# Designing a nanobody against riboflavin kinase

The target is riboflavin kinase from unclassified Lachnospiraceae, possibly a single domain of it.

Target sequence: MTELPFKLTGTVTHGRSAGRTIDMPTANIVPAEDVGALSLGVYYSTVTVDGTVYRAITNLGRRPTIDDGNFVNAESFIYDFEGDLYGKEIVVTLLEFRRPERKFESFEALSKVMHEDLEAGRKYSL

Starting nanobody, numbered sequentially along the chain: QVQLVESGGGLVQAGGSLRLSCAASGRTSRINIMAWFRQAPGKEREFVAAVTRGGSTDYADSVKGRFTISRDNAKNTVFLQMNSLKPEDTAVYYCAARLGEDGYYRPGWYDYWGQGTQVTVSS

Structure prediction before any mutation:
């Protein structure tokens, strides 16, 4: 079992994400670190940008490649942050595992769980 | 490789309608979500509508009730029917596609993008 906190480092590749109704910047990185021992799913987290630490909630998940492969991506929803992170190096610190990845059959089902995750992350005590 | 080609843009008067199409070609078997985004001059690109392979849909609040997204899985084509158009709908509209195995969990990023089609709504 991998110990937490665990730090992930990477350069942001998709600095703004427009999901259903969430108007909240996200930062996506491919972790530089070996994450093979980490459970995939949602973590309570922080994101460090230029030395400033922000609260976050991070999904560590598998993404398909164009060559029918997969890679692990860390997508962080960052609380109280404004601006464009594309191309910036960030550190995502995973603090506590919240839940495993889930399959959703509709956008409505996904939205409900995402709102629950975001609310929980907002309340999480550092 | 996936290529997305939009069509159907143009000039229309307020209150009018347009139908956009986006054809996907190439290795389309892993496309899970197809979507429309738009970008007005001086503004950030914004979400308009999305549809999953299974037919689940999502819409931005600003277009709900006026726009309808639909999908022909056999032709790998997504459509956007835009009714009751307003000058505020003027933008370049982009088709996007997301690869995925079974998850709708992260609809916030898309793997492939089209070149865009201009929609201009005159008052």
């Amino acid at each position: 079992m991998t110990e937490l906190p665990f730090k992930l480092t990477g350069t942001v590749t998709h600095g703004r994400s427009a999901g259903r109704t969430i108007d909240m910047p996200t930062a996506n990185i491919v972790p530089a670190e070996d994450v093979g021992a980490l459970s995939l799913g949602v973590y309570y987290s922080t994101v460090t940008v230029d030395g400033t630490v922000y609260r976050a909630i991070t999904n560590l998940g598998r993404r398909p490649t164009i060559d029918d492969g997969n890679f692990v991506n860390a997508e962080s929803f960052i609380y109280d942050f404004e601006g464009d992170l594309y191309g910036k190096e960030i550190v995502v610190t995973l603090l506590e595992f919240r839940r495993p990845e889930r399959k959703f059959e509709s956008f409505e089902a996904l939205s409900k769980v995402m709102h629950e995750d975001l609310e929980a992350g907002r309340k999480y005590s550092l | 490789q996936v290529q997305l080609v939009e069509s159907g843009g143009g000039l229309v008067q307020a209150g009018g309608s347009l139908r956009l199409s986006c054809a996907a070609s190439g290795r389309t078997s892993r496309i899970n979500i197809m979507a429309w985004f738009r970008q007005a001059p001086g503004k950030e690109r914004e979400f308009v509508a999305a549809v999953t392979r299974g037919g689940s849909t999502d819409y931005a609040d600003s277009v709900k009730g006026r726009f309808t997204i639909s999908r022909d899985n056999a032709k790998n084509t997504v459509f956007l029917q835009m009714n009751s158009l307003k000058p505020e709908d003027t933008a370049v509209y982009y088709c996007a596609a997301r690869l995925g195995e079974d998850g709708y969990y992260r609809p916030g990023w898309y793997d492939y993008w089209g070149q865009g089609t201009q929609v201009t709504v005159s008052s």

All structures here are predicted, and the binding outcomes are computed from them rather than measured.

## 1. R27->I + A50->S + D102->A

The binder's R27 (CDR1) forms a salt bridge with target D68 and a hydrogen bond to the I66 backbone. Its A50 (CDR2) rests against target F107, and its D102 (CDR3) grazes K103 and F104.

Swap in these mutations and the predicted binder ends up far weaker. No reliable pose emerges, and the three effects cannot be separated. The starting sequence remains the working design.

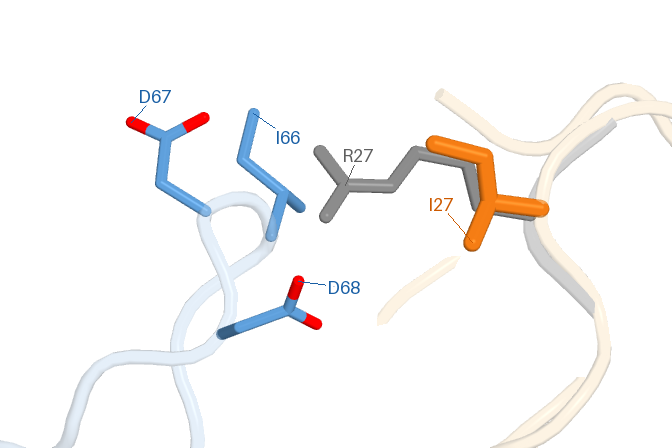
R27->I overlaid on the earlier pose near I66, D67 and D68, with the old side chain gray, the new one orange and target residues blue. Here and below, any dashes link polar atoms that lie close in one sampled model; the text goes by what most predictions agree on, which may be fewer bonds.

## 2. T57->I

T57, in the binder's CDR2, only brushes target F107. Should the binder carry T57->I, its predicted affinity rises, so this becomes the working design.

I57 lightly touches target F107 and E108, while binder L99 gains contact with T65 and binder Y105 with F107. The benefit may come indirectly, through a better-seated CDR3.

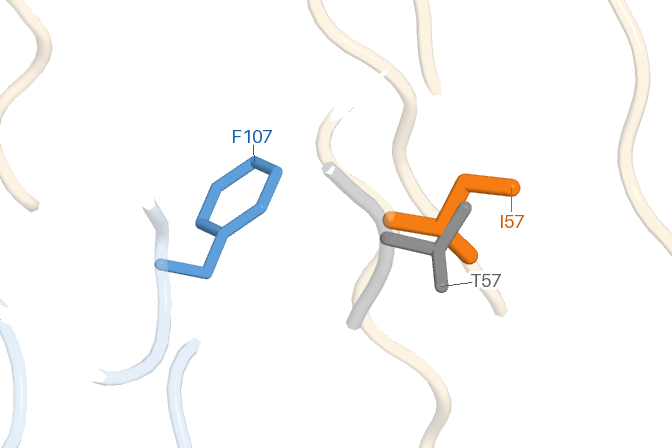
T57->I beside target F107.

## 3. D58->Y

The binder's D58 (CDR2) pairs with target R20 and lies against F107. After D58->Y, the binder is expected to bind far more loosely, and the mutation is dropped.

The complex has no dependable pose. Tyrosine removes the charge that complements R20, and its bulk may compound the loss.

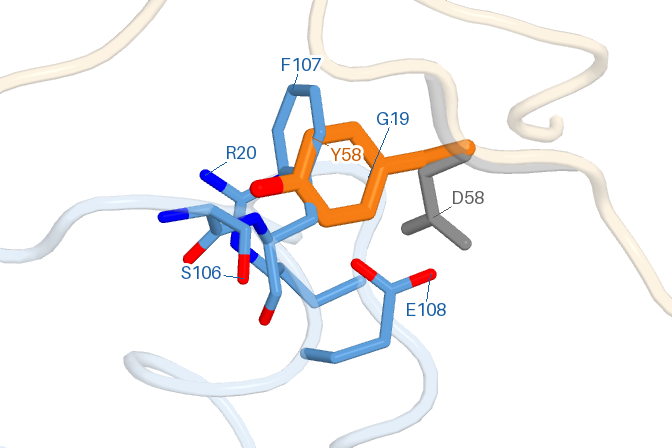
D58->Y overlaid on the earlier pose near target R20 and F107.

## 4. Y105->V

In CDR3, binder Y105 lies against target S106, F107 and L110. Introducing Y105->V lowers predicted binding, so tyrosine stays.

V105 reaches only F107, and binder P107 loses target M114. Valine is probably too small to cover this largely hydrophobic patch.

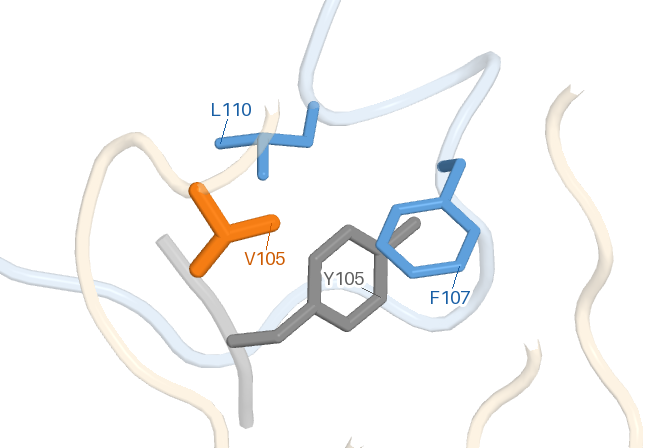
Y105->V near target F107 and L110, with the old binder overlaid on the new pose.

## 5. Y110->T

The binder's Y110 (CDR3) makes only glancing contact with target A18. Where Y110->T is made, computed affinity slips, and the working design stands.

T110 has no stable partner on the target. Binder R30 also loses its hydrogen bond to target G69, and binder L99 leaves T65, suggesting that the ring helps position the loops.

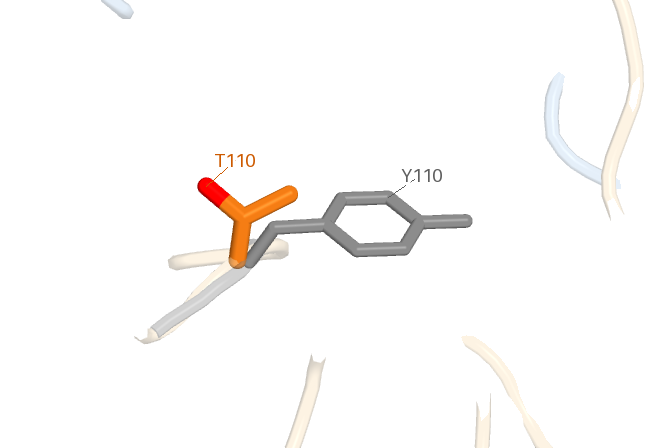
Y110->T with the old binder overlaid on the new pose and no target residue close enough to draw.

## 6. R30->F

Binder R30 (CDR1) touches target P64, bridges to D68 and hydrogen-bonds to the T65 and G69 backbones. The prediction for R30->F, in short: much worse binding. Arginine is retained.

No convincing pose remains. Phenylalanine offers neither charge nor side-chain hydrogen bonds, which this acidic loop appears to need.

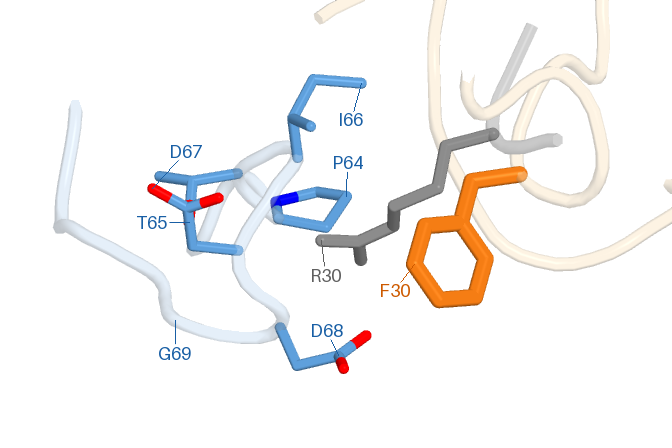
R30->F beside the target loop from P64 to G69.

## 7. D58->S

This variant again replaces binder D58, the partner of target R20 and F107. Swap in D58->S and the modelled binder ends up far weaker, so aspartate stays.

The pose is again uncertain. Since small serine and large tyrosine both fare badly, the missing salt bridge is a likelier cause than crowding.

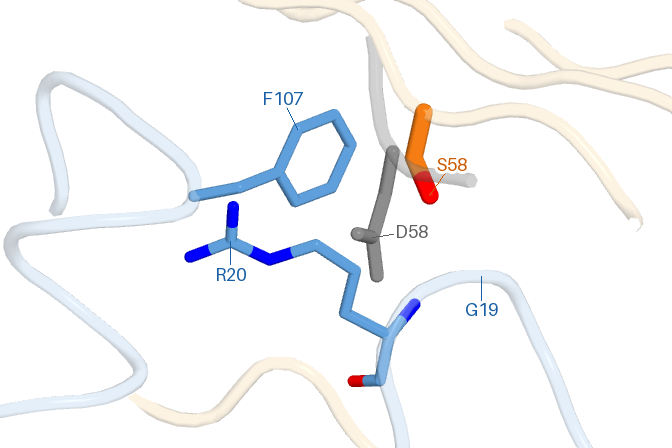
D58->S near target G19, R20 and F107.

## 8. Y104->I + R106->L + W109->Y

All three positions lie in the binder's CDR3. Y104 touches target K103, R106 forms a salt bridge with E75, and W109 covers H14, N28, R63 and N73.

Should the binder carry these mutations, its predicted affinity rises sharply. All three enter the working design.

I104 makes a backbone-to-backbone hydrogen bond with target F104 and nestles against F104, S106 and F107. L106 reaches target T21, N59, L110 and M114. Y109 contacts target H14, A18, N28 and R63, also forming a backbone hydrogen bond with R63.

Elsewhere, binder Y105 moves from target F107 to R102, and binder P107 leaves M114. Binder R98 settles against target R63, and framework E44 gains a salt bridge with R16. The loop seems to repack with better hydrophobic burial, though no single mutation can take the credit.

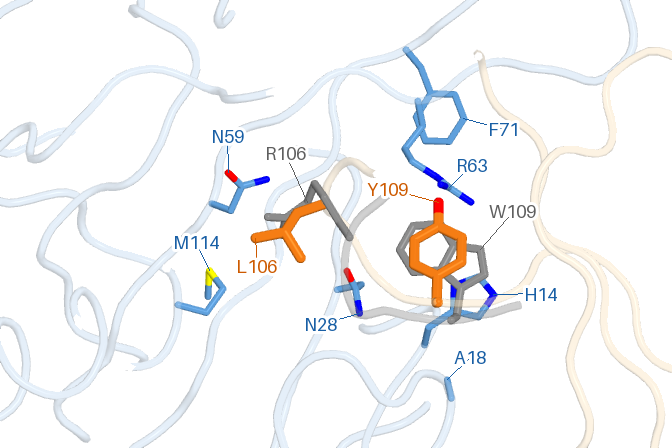
W109->Y and R106->L among target H14, A18, N28, N59, R63, F71 and M114.

## 9. R98->E + L99->V + I104->Y

In CDR3, binder R98 lies against the like-charged target R63, L99 touches T65 and I66, and I104 contacts F104, S106 and F107. After these mutations, the binder is predicted to bind much more loosely, and none is kept.

No trustworthy pose results. Glutamate could in principle complement R63, but any benefit may be masked by the shorter V99 or the bulkier Y104.

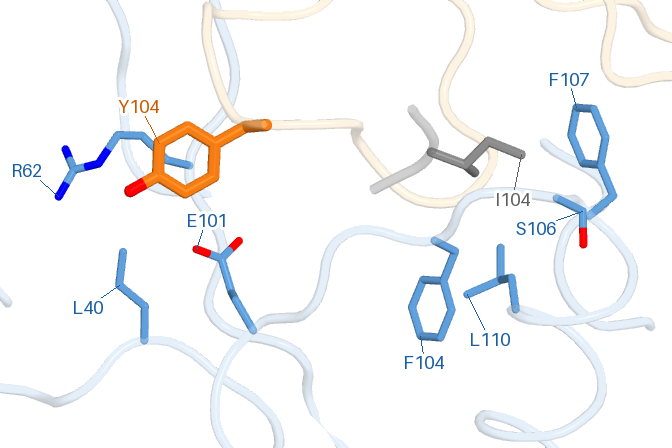
I104->Y overlaid on the earlier pose near target F104, S106, F107 and L110.

## 10. G108->K

The backbone of binder G108 (CDR3) hydrogen-bonds to target E75. Introducing G108->K greatly lowers predicted binding, so glycine stays.

The binder finds no settled pose. Although lysine could pair with E75, this site probably lacks room for it or needs glycine's backbone flexibility.

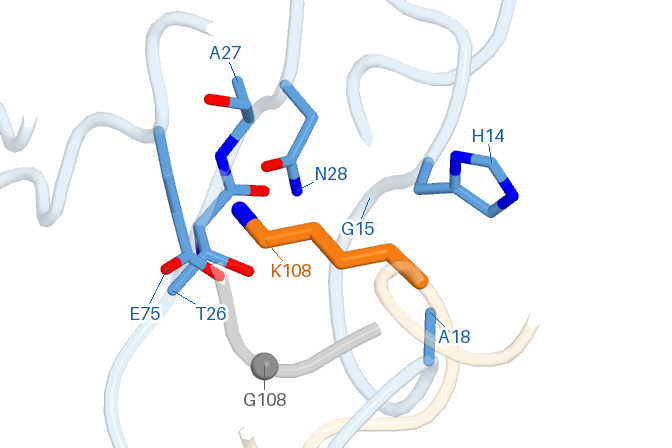
G108->K overlaid on the earlier pose near target H14, A18, N28 and E75.

## 11. S56->R

Binder S56 (CDR2) sits against target F107. Where S56->R is made, computed affinity drops steeply, and the mutation is discarded.

R56 hydrogen-bonds to the target's E105 backbone, but both it and binder A50 are now off F107. One polar bond apparently cannot repay the lost packing around that ring.

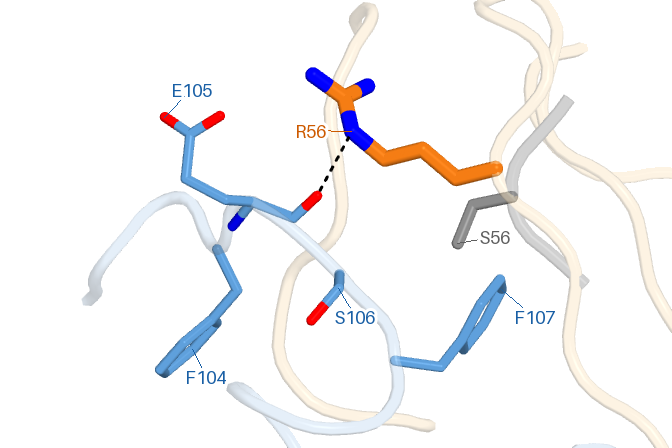
S56->R beside target F104, E105, S106 and F107.

## 12. I104->V

Binder I104 contacts target F104, S106 and F107, with a backbone hydrogen bond to F104. The prediction for I104->V, in short: essentially no change. The working design keeps isoleucine.

V104 preserves these contacts and adds target L110, while the binder's E44 loses target R16 and its Y105 loses R102. Either branched hydrophobic side chain seems to suit the site.

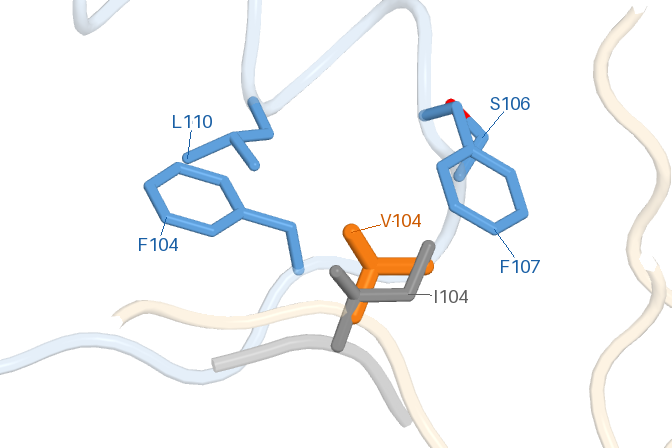
I104->V near target F104, S106, F107 and L110.

## 13. D102->Y

The binder's D102 (CDR3) just skims target K103. Swap in D102->Y and the predicted binder ends up much weaker, so aspartate is retained.

No credible pose is found. So light a contact does not explain the loss, which may instead reflect a change in loop shape.

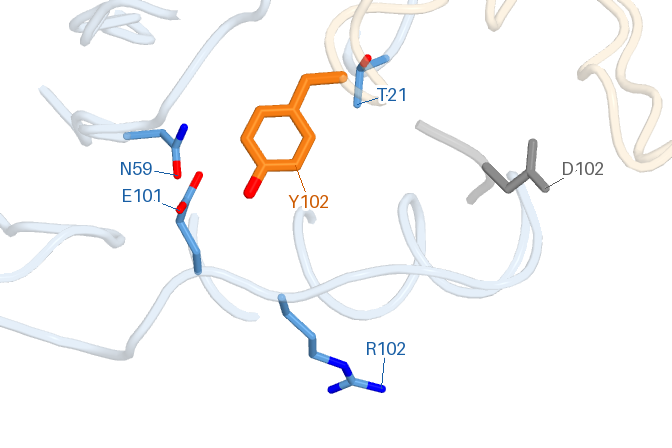
D102->Y overlaid on the earlier pose near target T21, N59, E101 and R102.

## 14. R27->Q + S56->D + Y109->S

Binder R27 touches target I66, S56 touches F107, and Y109 spans H14, A18, N28 and R63. Should the binder carry these mutations, its predicted affinity falls sharply. The working design is unchanged.

Q27 still meets target I66, and D56 adds S106 and a hydrogen bond to the F107 backbone. S109 keeps only its backbone bond to target R63, while binder P107 loses packing with R63 and binder W113 with A18. The missing ring is a plausible cause, but it is not tested alone.

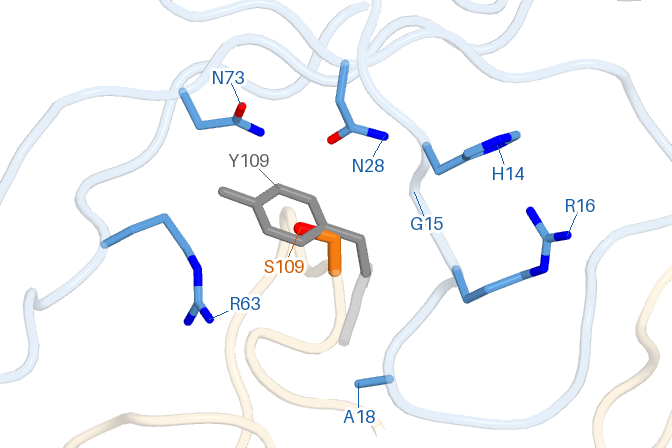
Y109->S near target H14, A18, N28 and R63.

## 15. R98->E + G108->K + Y109->L

Binder R98 adjoins target R63, G108 bonds to E75, and Y109 covers H14, A18, N28 and R63. After these mutations, the binder is expected to bind far more loosely, and all are set aside.

The pose is unreliable. G108->K alone has the same effect, so this variant says little about the other two mutations.

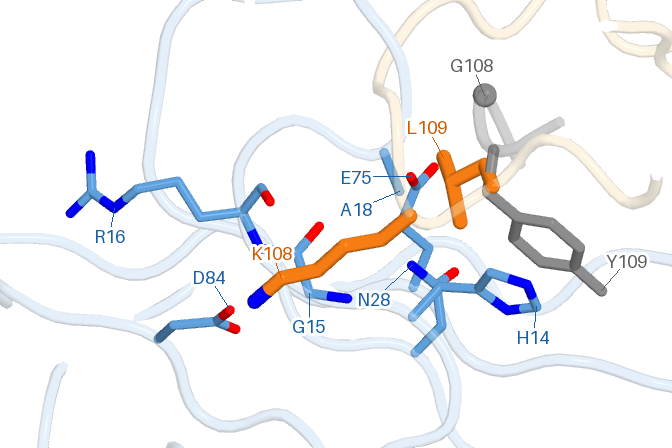
Y109->L and G108->K overlaid on the earlier pose near target H14, A18, N28 and E75.

## 16. D58->N

Binder D58 still pairs with target R20 and touches F107. Introducing D58->N lowers predicted binding, so aspartate remains.

N58 keeps F107 but loses the salt bridge. Asparagine is close to aspartate in shape yet neutral, which points to the charge itself as important.

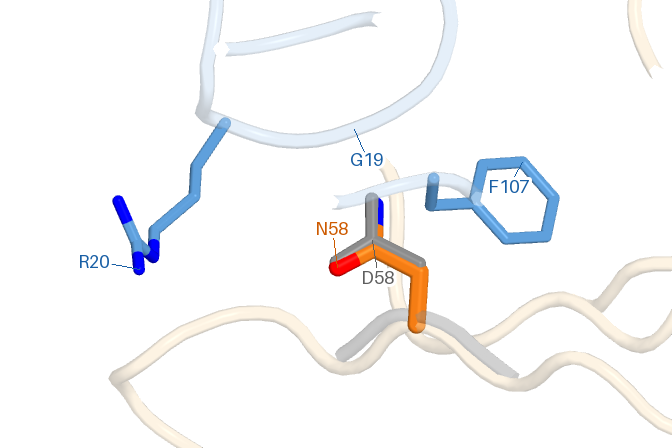
D58->N near target G19, R20 and F107.

## What the target wants

The best design comes from variant 8 and carries T57->I + Y104->I + R106->L + W109->Y. It has a confidently modelled interface and is predicted to bind far better than the starting nanobody.

Final sequence: QVQLVESGGGLVQAGGSLRLSCAASGRTSRINIMAWFRQAPGKEREFVAAVTRGGSIDYADSVKGRFTISRDNAKNTVFLQMNSLKPEDTAVYYCAARLGEDGIYLPGYYDYWGQGTQVTVSS

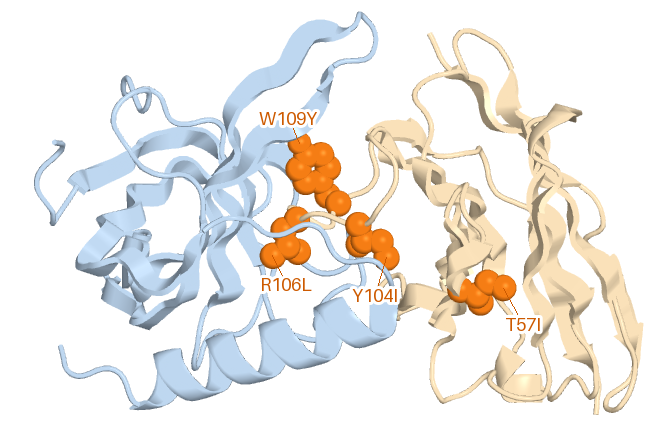
The final complex, with the target pale blue, the binder pale orange and the mutated side chains as orange spheres.

The predictions favor close packing around target F107, L110 and M114. The binder supplies it through isoleucine or valine at 104, leucine at 106, and I33, A50, T52 and S56 around the F107 ring. Isoleucine is preferred to threonine at binder position 57, and an aromatic residue at 109 appears to suit the target's H14, N28 and R63 surface.

They also favor two charged anchors, binder D58 against target R20 and binder R30 against target D68. Within CDR3, they support keeping D102, G108 and Y110, despite their modest contacts, along with Y105.

The changes to avoid are neutralizing either anchor, placing a long side chain at binder position 56 or 108, putting tyrosine at 102, and shrinking the rings at 105 or 110.